The target is an AMMECR1 domain-containing protein from Atribacteria bacterium.

Target sequence: MKAKEESAYVRLARETVENYIKHGKIITPPLGLPEEMTNQKAGAFVSIKKFGNLRGCIGTFMPTQENIAQEIIKNAISAAVDDPRFSPVTVSELGDLIIFSSLF

Starting binder: ESFYEFLKKNADDLGKLNLKVAGEPEEEDDAARMKKFIKIVKEFGQGSPEAKAIAERLIKEFKESDFYKAVMQ

The predicted pose of the binder on its target:
Amino acid sequence: MKAKEESAYVRLARETVENYIKHGKIITPPLGLPEEMTNQKAGAFVSIKKFGNLRGCIGTFMPTQENIAQEIIKNAISAAVDDPRFSPVTVSELGDLIIFSSLF
Amino acid sequence: ESFYEFLKKNADDLGKLNLKVAGEPEEEDDAARMKKFIKIVKEFGQGSPEAKAIAERLIKEFKESDFYKAVMQ
């Protein structure tokens, strides 16, 4: 049985949420990302689900940041703590989250 | 009306779903972006009865627009 691989977008969003919630740290784009993520701009969406239900989300239809990686980093934090319909994500919830991300 | 004009006109309601309209999108409307818009609005319209009502109204108006029909038919 082969493990399912996450996209680079999803991995970045997850790393961002975990670092922010656990440590209050806003990461910079890690080394090894596909070059387009640091060389191109796009709008992006990030959604967080918990047990099949929406837990928080943010979407930008047009780019607002210098590149895709920064767009995802910003939106992942906002999905976790800046969706007014939901309370901020807590450390204890992290293991239960399913995070989605893609470009618009 | 164009897709961008639809977004700008509905920016407040989209904002209630945590969907932000900023910058200048491409002028051309295409089927892939329209399908993605609908999927995103359905997903982001969860979480409360109010959000669901906003999402349903936005999708209905979107599908009734002349630009949607011109691209998706």
């Amino acid at each position: 049985m082969k493990a399912k691989e996450e996209s680079a977008y999803v991995r970045l969003a997850r790393e961002t949420v975990e670092n922010y919630i656990k440590h209050g740290k806003i990461i910079t784009p890690p080394l090894g990302l596909p070059e387009e993520m640091t060389n191109q701009k796009a709008g992006a969406f990030v959604s967080i689900k918990k047990f099949g239900n929406l837990r928080g989300c943010i979407g930008t239809f047009m780019p607002t940041q210098e590149n895709i990686a920064q767009e995802i980093i910003k939106n992942a934090i906002s999905a976790a703590v800046d969706d007014p319909r939901f309370s901020p994500v807590t450390v204890s919830e992290l293991g239960d989250l399913i995070i989605f991300s893609s470009l618009f | 009306e164009s897709f961008y004009e639809f977004l700008k006109k509905n920016a407040d309601d989209l904002g209630k779903l945590n969907l932000k309209v900023a910058g200048e999108p491409e002028e051309e409307d295409d089927a892939a972006r329209m399908k993605k818009f609908i999927k995103i609005v359905k997903e982001f319209g969860q979480g409360s009865p109010e959000a669901k009502a906003i999402a349903e109204r936005l999708i209905k108006e979107f599908k009734e627009s002349d630009f949607y029909k011109a691209v998706m038919q």

Every structure and binding effect described here is predicted by computation, not measured in a laboratory.

## Round 1

Would a variant with P25R, I40V and E43K bind the target better or worse than the starting binder?

Result: Far worse, by prediction. In the starting binder, loop residue P25 rests against target M62, while in helix 2, I40 meets target F45 and F104, and E43 hydrogen-bonds to target S47. The variant has no reliable pose, and no single edit can be blamed. The starting binder remains the current lead.

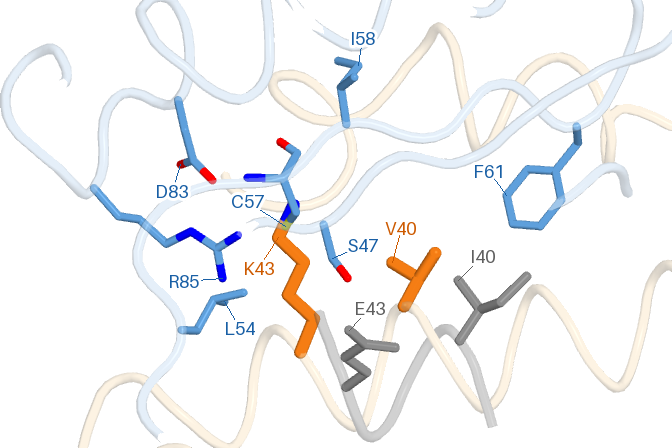
I40V and E43K overlaid on the earlier pose near target S47 and F61, with old side chains gray, new ones orange and target residues blue. Dashes in these pictures mark polar contacts in a single prediction; the description keeps to bonds found in a majority of the models.

## Round 2

Weaker or stronger: the binder with K36I and F44D?

Result: Much weaker in the model, so both are dropped. In helix 2, K36 hydrogen-bonds to the backbone of target L103, and F44 lies against target F45, C57, I58 and G59. The variant cannot be placed with confidence. Isoleucine lacks lysine's hydrogen-bond donor, and aspartate brings charge to a largely nonpolar patch; either could be responsible.

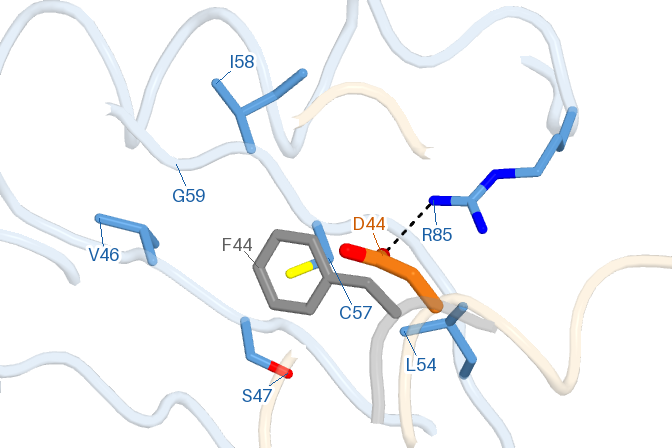
F44D beside target C57, I58 and G59.

## Round 3

What consequence does G23W have for binding?

Result: Predicted binding becomes far weaker, and G23 stays. This loop glycine only grazes target M62, yet tryptophan leaves no dependable pose. The loop may need glycine's flexibility or lack room for a large ring.

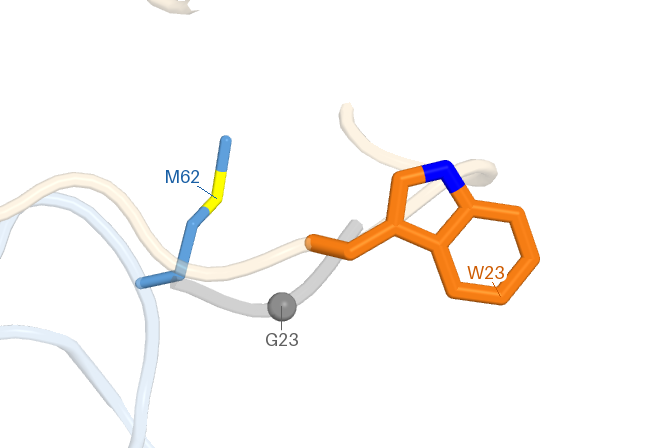
G23W near target M62.

## Round 4

Would N18D disrupt binding?

Result: Yes, severely, the prediction says, and the edit is discarded. Loop residue N18 hydrogen-bonds to the backbone of target C57 and sits against target I58 and D83. With aspartate, the pose is uncertain. Its negative charge may be unwelcome so close to D83.

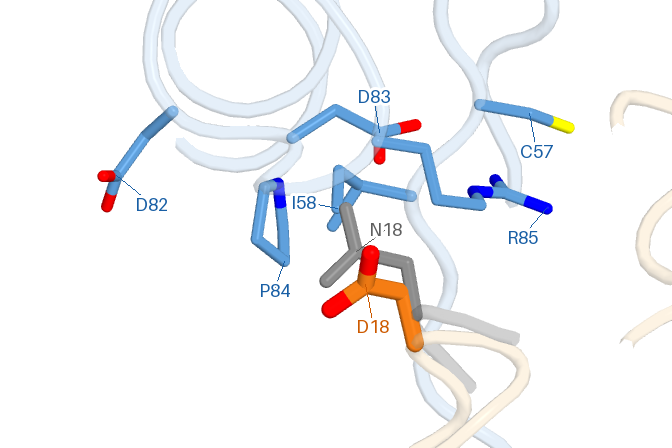
N18D among target C57, I58 and D83.

## Round 5

Would the N18Q variant bind better or worse than the current lead?

Result: Neither; it is predicted to bind about the same, and N18 stays. Glutamine keeps the hydrogen bonds to target C57 and G59, though it loses touch with I58. A longer neutral amide seems to be tolerated.

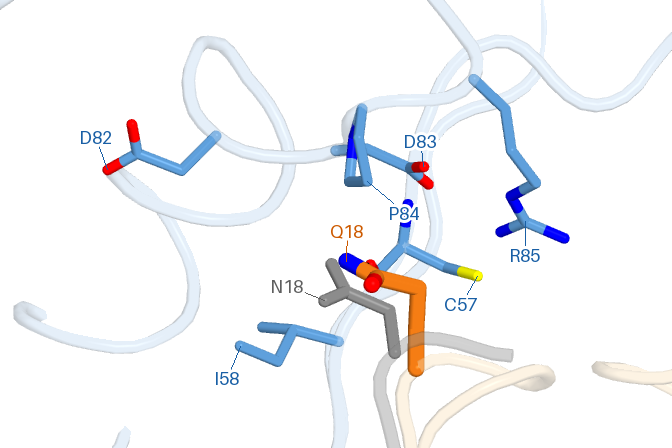
N18Q with target C57, I58 and D83.

## Round 6

Weaker or stronger: the binder with L7M?

Result: Stronger, as computed, making this the current lead. Both leucine and methionine reach from helix 1 to target F61. Elsewhere, binder K20 gains contact with target T60 and binder R33 hydrogen-bonds to the backbone of target F104, while binder I40 loses F104. Flexible methionine may let the interface settle more comfortably.

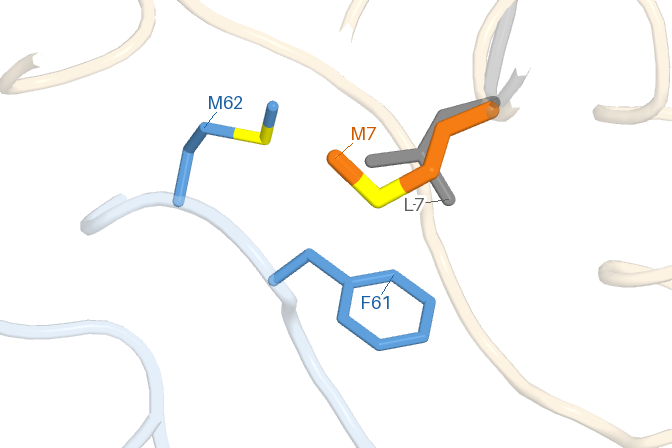
L7M beside target F61 and M62.

## Round 7

What consequence does E24K have for binding?

Result: Modelled binding becomes weaker, so E24 stays. This loop glutamate just brushes target M62, and lysine makes no lasting contact. Binder R33 also loses its hydrogen bond to target F104, so the charge reversal may act indirectly.

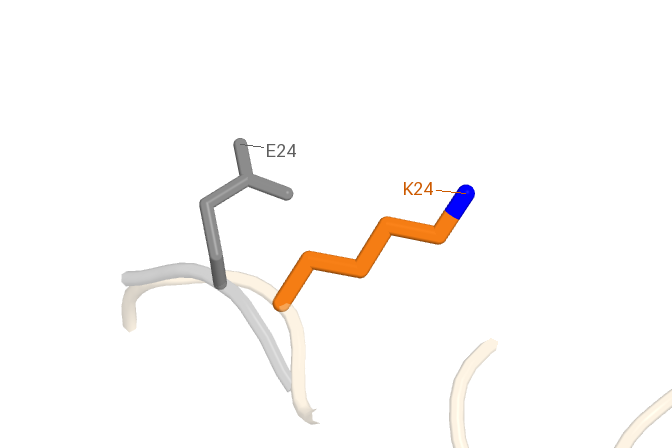
E24K, with no target residue close enough to be drawn.

## Round 8

Would N18V disrupt binding?

Result: Yes, predicted binding falls sharply, and the edit is dropped. No trustworthy pose emerges. Valine cannot reproduce the amide's hydrogen bond to target C57, and its branching may strain a stretch of loop whose backbone pairs with target G59.

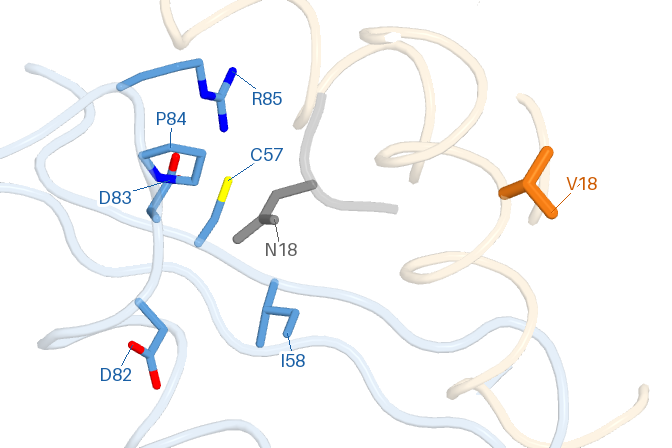
N18V overlaid on the earlier pose, near target C57, I58 and D83.

## Round 9

Would a variant with N18G, Q46E and A51D bind better or worse than the current lead?

Result: Better, by prediction, and all three carry forward. G18 gives up the contacts with target C57, I58 and D83 but keeps the backbone pairing with G59. The amide is thus dispensable here, suggesting that aspartate and valine suffered from their charge and shape.

At the end of helix 2, E46 trades glutamine's contacts with target L54 and R85 for a salt bridge to target K49. In helix 3, D51 forms a salt bridge with target R85, which alanine scarcely reached. Binder K20 also comes near the like-charged target K74. The new charge pairs plausibly help, but no edit is tested alone.

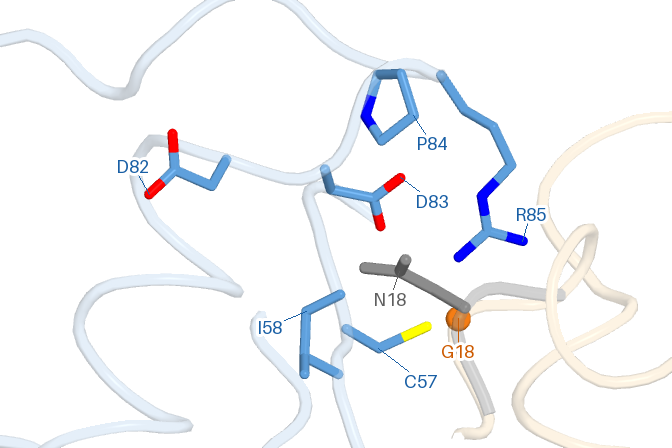
N18G near target C57, I58 and D83.

## Round 10

Weaker or stronger: the binder with M7L and D51A?

Result: Weaker in the model, so M7 and D51 stay. Leucine still meets target F61, but alanine loses the salt bridge to target R85. That fits a useful role for D51, although undoing the favorable L7M could also explain the decline.

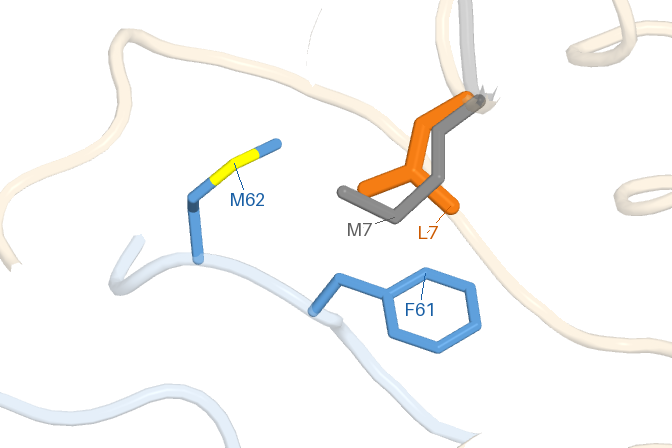
M7L beside target F61 and M62.

## Round 11

What consequence do A22G and G47A have for binding?

Result: Predicted binding becomes stronger, and this variant becomes the current lead. In the loop after helix 2, A47 nestles against target R85 and F86, where glycine only skimmed L54 and F86. Loop position 22 stays at the fringe of target M62.

Nearby, binder V21 exchanges its contact with target F61 for a backbone hydrogen bond to M62. Binder P25 and K36 gain target M62 and F45 respectively, while binder Y4 and E26 lose target M62 and P63. The added methyl, a more pliable loop or both may account for the gain.

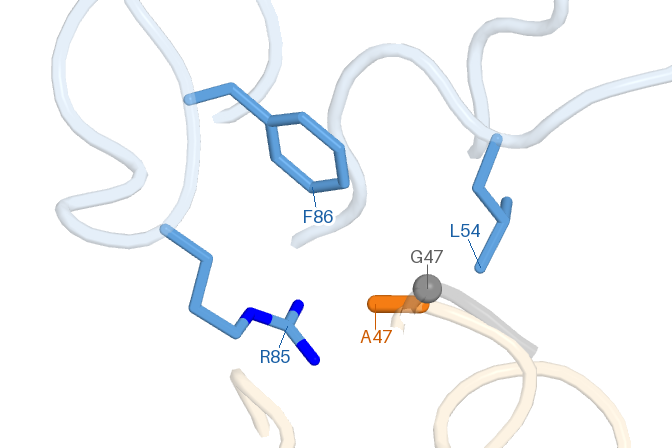
G47A with target L54, R85 and F86.

## Round 12

Would L19M, R33Q and A47S together disrupt binding?

Result: Yes, binding is predicted to weaken, and none is kept. In the loop, M19 retains leucine's contacts with target F45 and F61 but loses G59. In helix 2, Q33 meets target F104 as arginine did. S47 hydrogen-bonds to target R85 instead of resting against it, while binder K36 loses target F45 and S102. The new hydrogen bond apparently does not offset the combined losses.

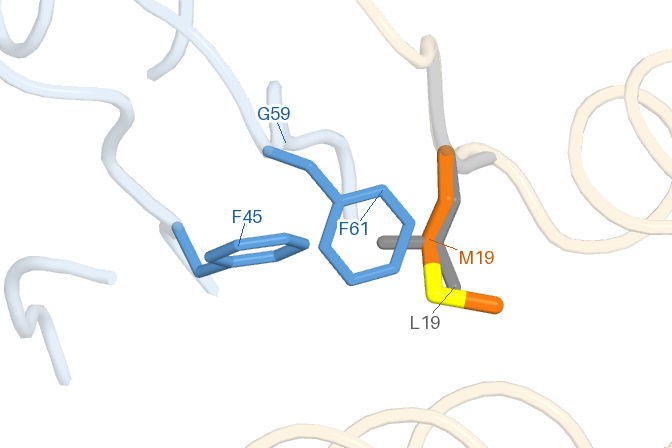
L19M among target F45, G59 and F61.

## Round 13

Would the K16W variant bind better or worse than the current lead?

Result: Worse, as computed, so K16 stays. At the end of helix 1, lysine and tryptophan alike hardly reach target R85. Binder V21 and P25 lose their hold on target M62, but other contacts appear, so the cause is unclear.

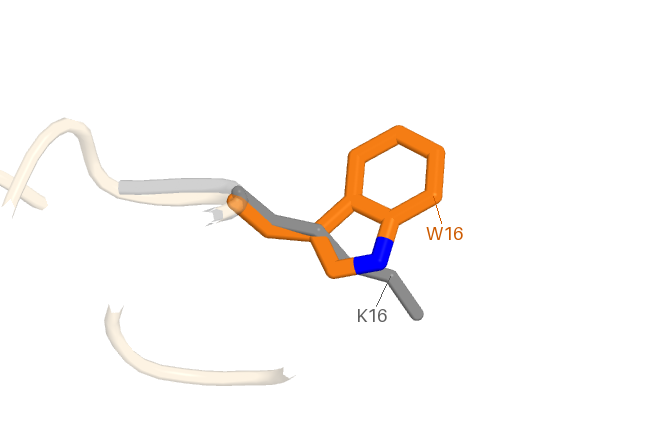
K16W, with no target residue near enough to be drawn.

## Round 14

Weaker or stronger: the binder with K16R, L17E and F44K?

Result: Far weaker, by prediction, and all are dropped. The variant has no convincing pose. L17 in helix 1 and F44 in helix 2 both make backbone hydrogen bonds to target R85, and charging these hydrophobic positions could upset that arrangement. As in round 2, losing the F44 ring is a suspect, but other edits accompany it.

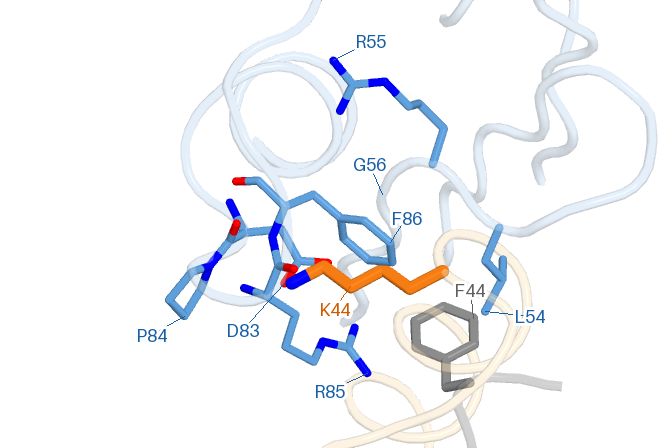
F44K overlaid on the earlier pose, near target L54, R85 and F86.

## Round 15

What consequence do M7Q and L19W have for binding?

Result: Modelled binding becomes much weaker, and neither is kept. Binder M7 and L19 both lean on target F61, and the variant's placement is unresolved. Glutamine may be too polar for this aromatic surface, or tryptophan too bulky.

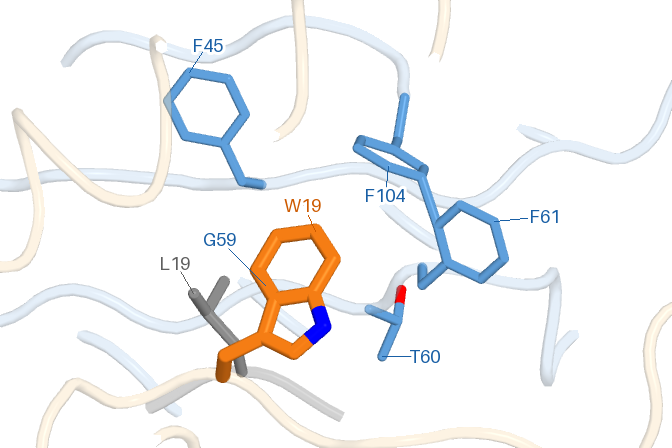
L19W among target F45, G59, F61 and F104.

## Round 16

Would M7K, L19F and K36E disrupt binding?

Result: Yes, severely in the prediction, so the current lead stands. No credible pose is found. The edits put a charge by target F61, enlarge the side chain between target F45 and F61, and reverse the charge of the lysine that hydrogen-bonds to target S102. Any of them could contribute.

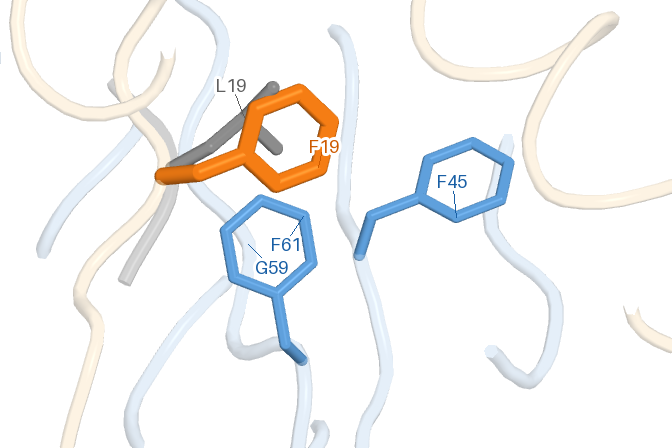
L19F with target F45, G59 and F61.

## What the predictions favor

The best design overall comes from round 11 and carries L7M, N18G, A22G, Q46E, G47A and A51D. It is predicted to bind far better than the starting binder, with a confidently modelled interface.

Final binder: ESFYEFMKKNADDLGKLGLKVGGEPEEEDDAARMKKFIKIVKEFGEASPEDKAIAERLIKEFKESDFYKAVMQ

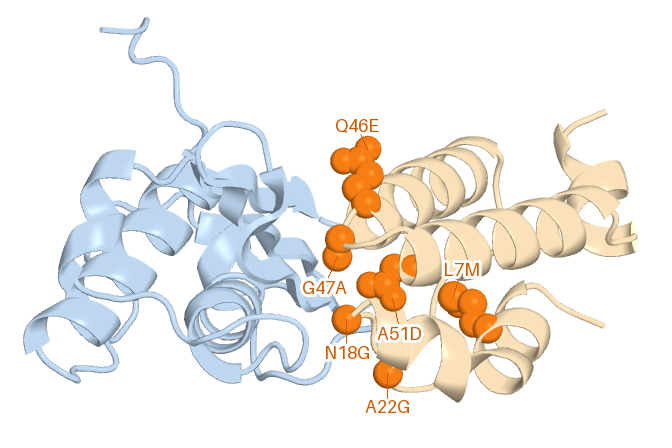
The final complex, with the target pale blue, the binder pale orange and side chains that differ from the start as orange spheres.

The predictions favor a binder loop whose positions 18, 20 and 21 pair backbone to backbone with target G59, F61 and M62. Glycine, asparagine or glutamine is accommodated at binder position 18, and glycine is preferred to tryptophan at 23.

Around that loop, the models favor hydrophobic cover for target F45, F61 and F104 from binder F3, M7, L14, L19, F37, I40 and F44, with methionine ahead of leucine at 7. Binder K36 and E43 supply hydrogen bonds to target S102 and S47. Near target R85, the favored design has a small nonpolar residue at binder position 47 and an acid at 51, though neither is tested alone.

The single edits to avoid, by prediction, are N18D, N18V, G23W, E24K and K16W. Combined edits also argue, less directly, against polar residues at binder position 7, aromatic rings at 19, charges at 44 and replacing K36.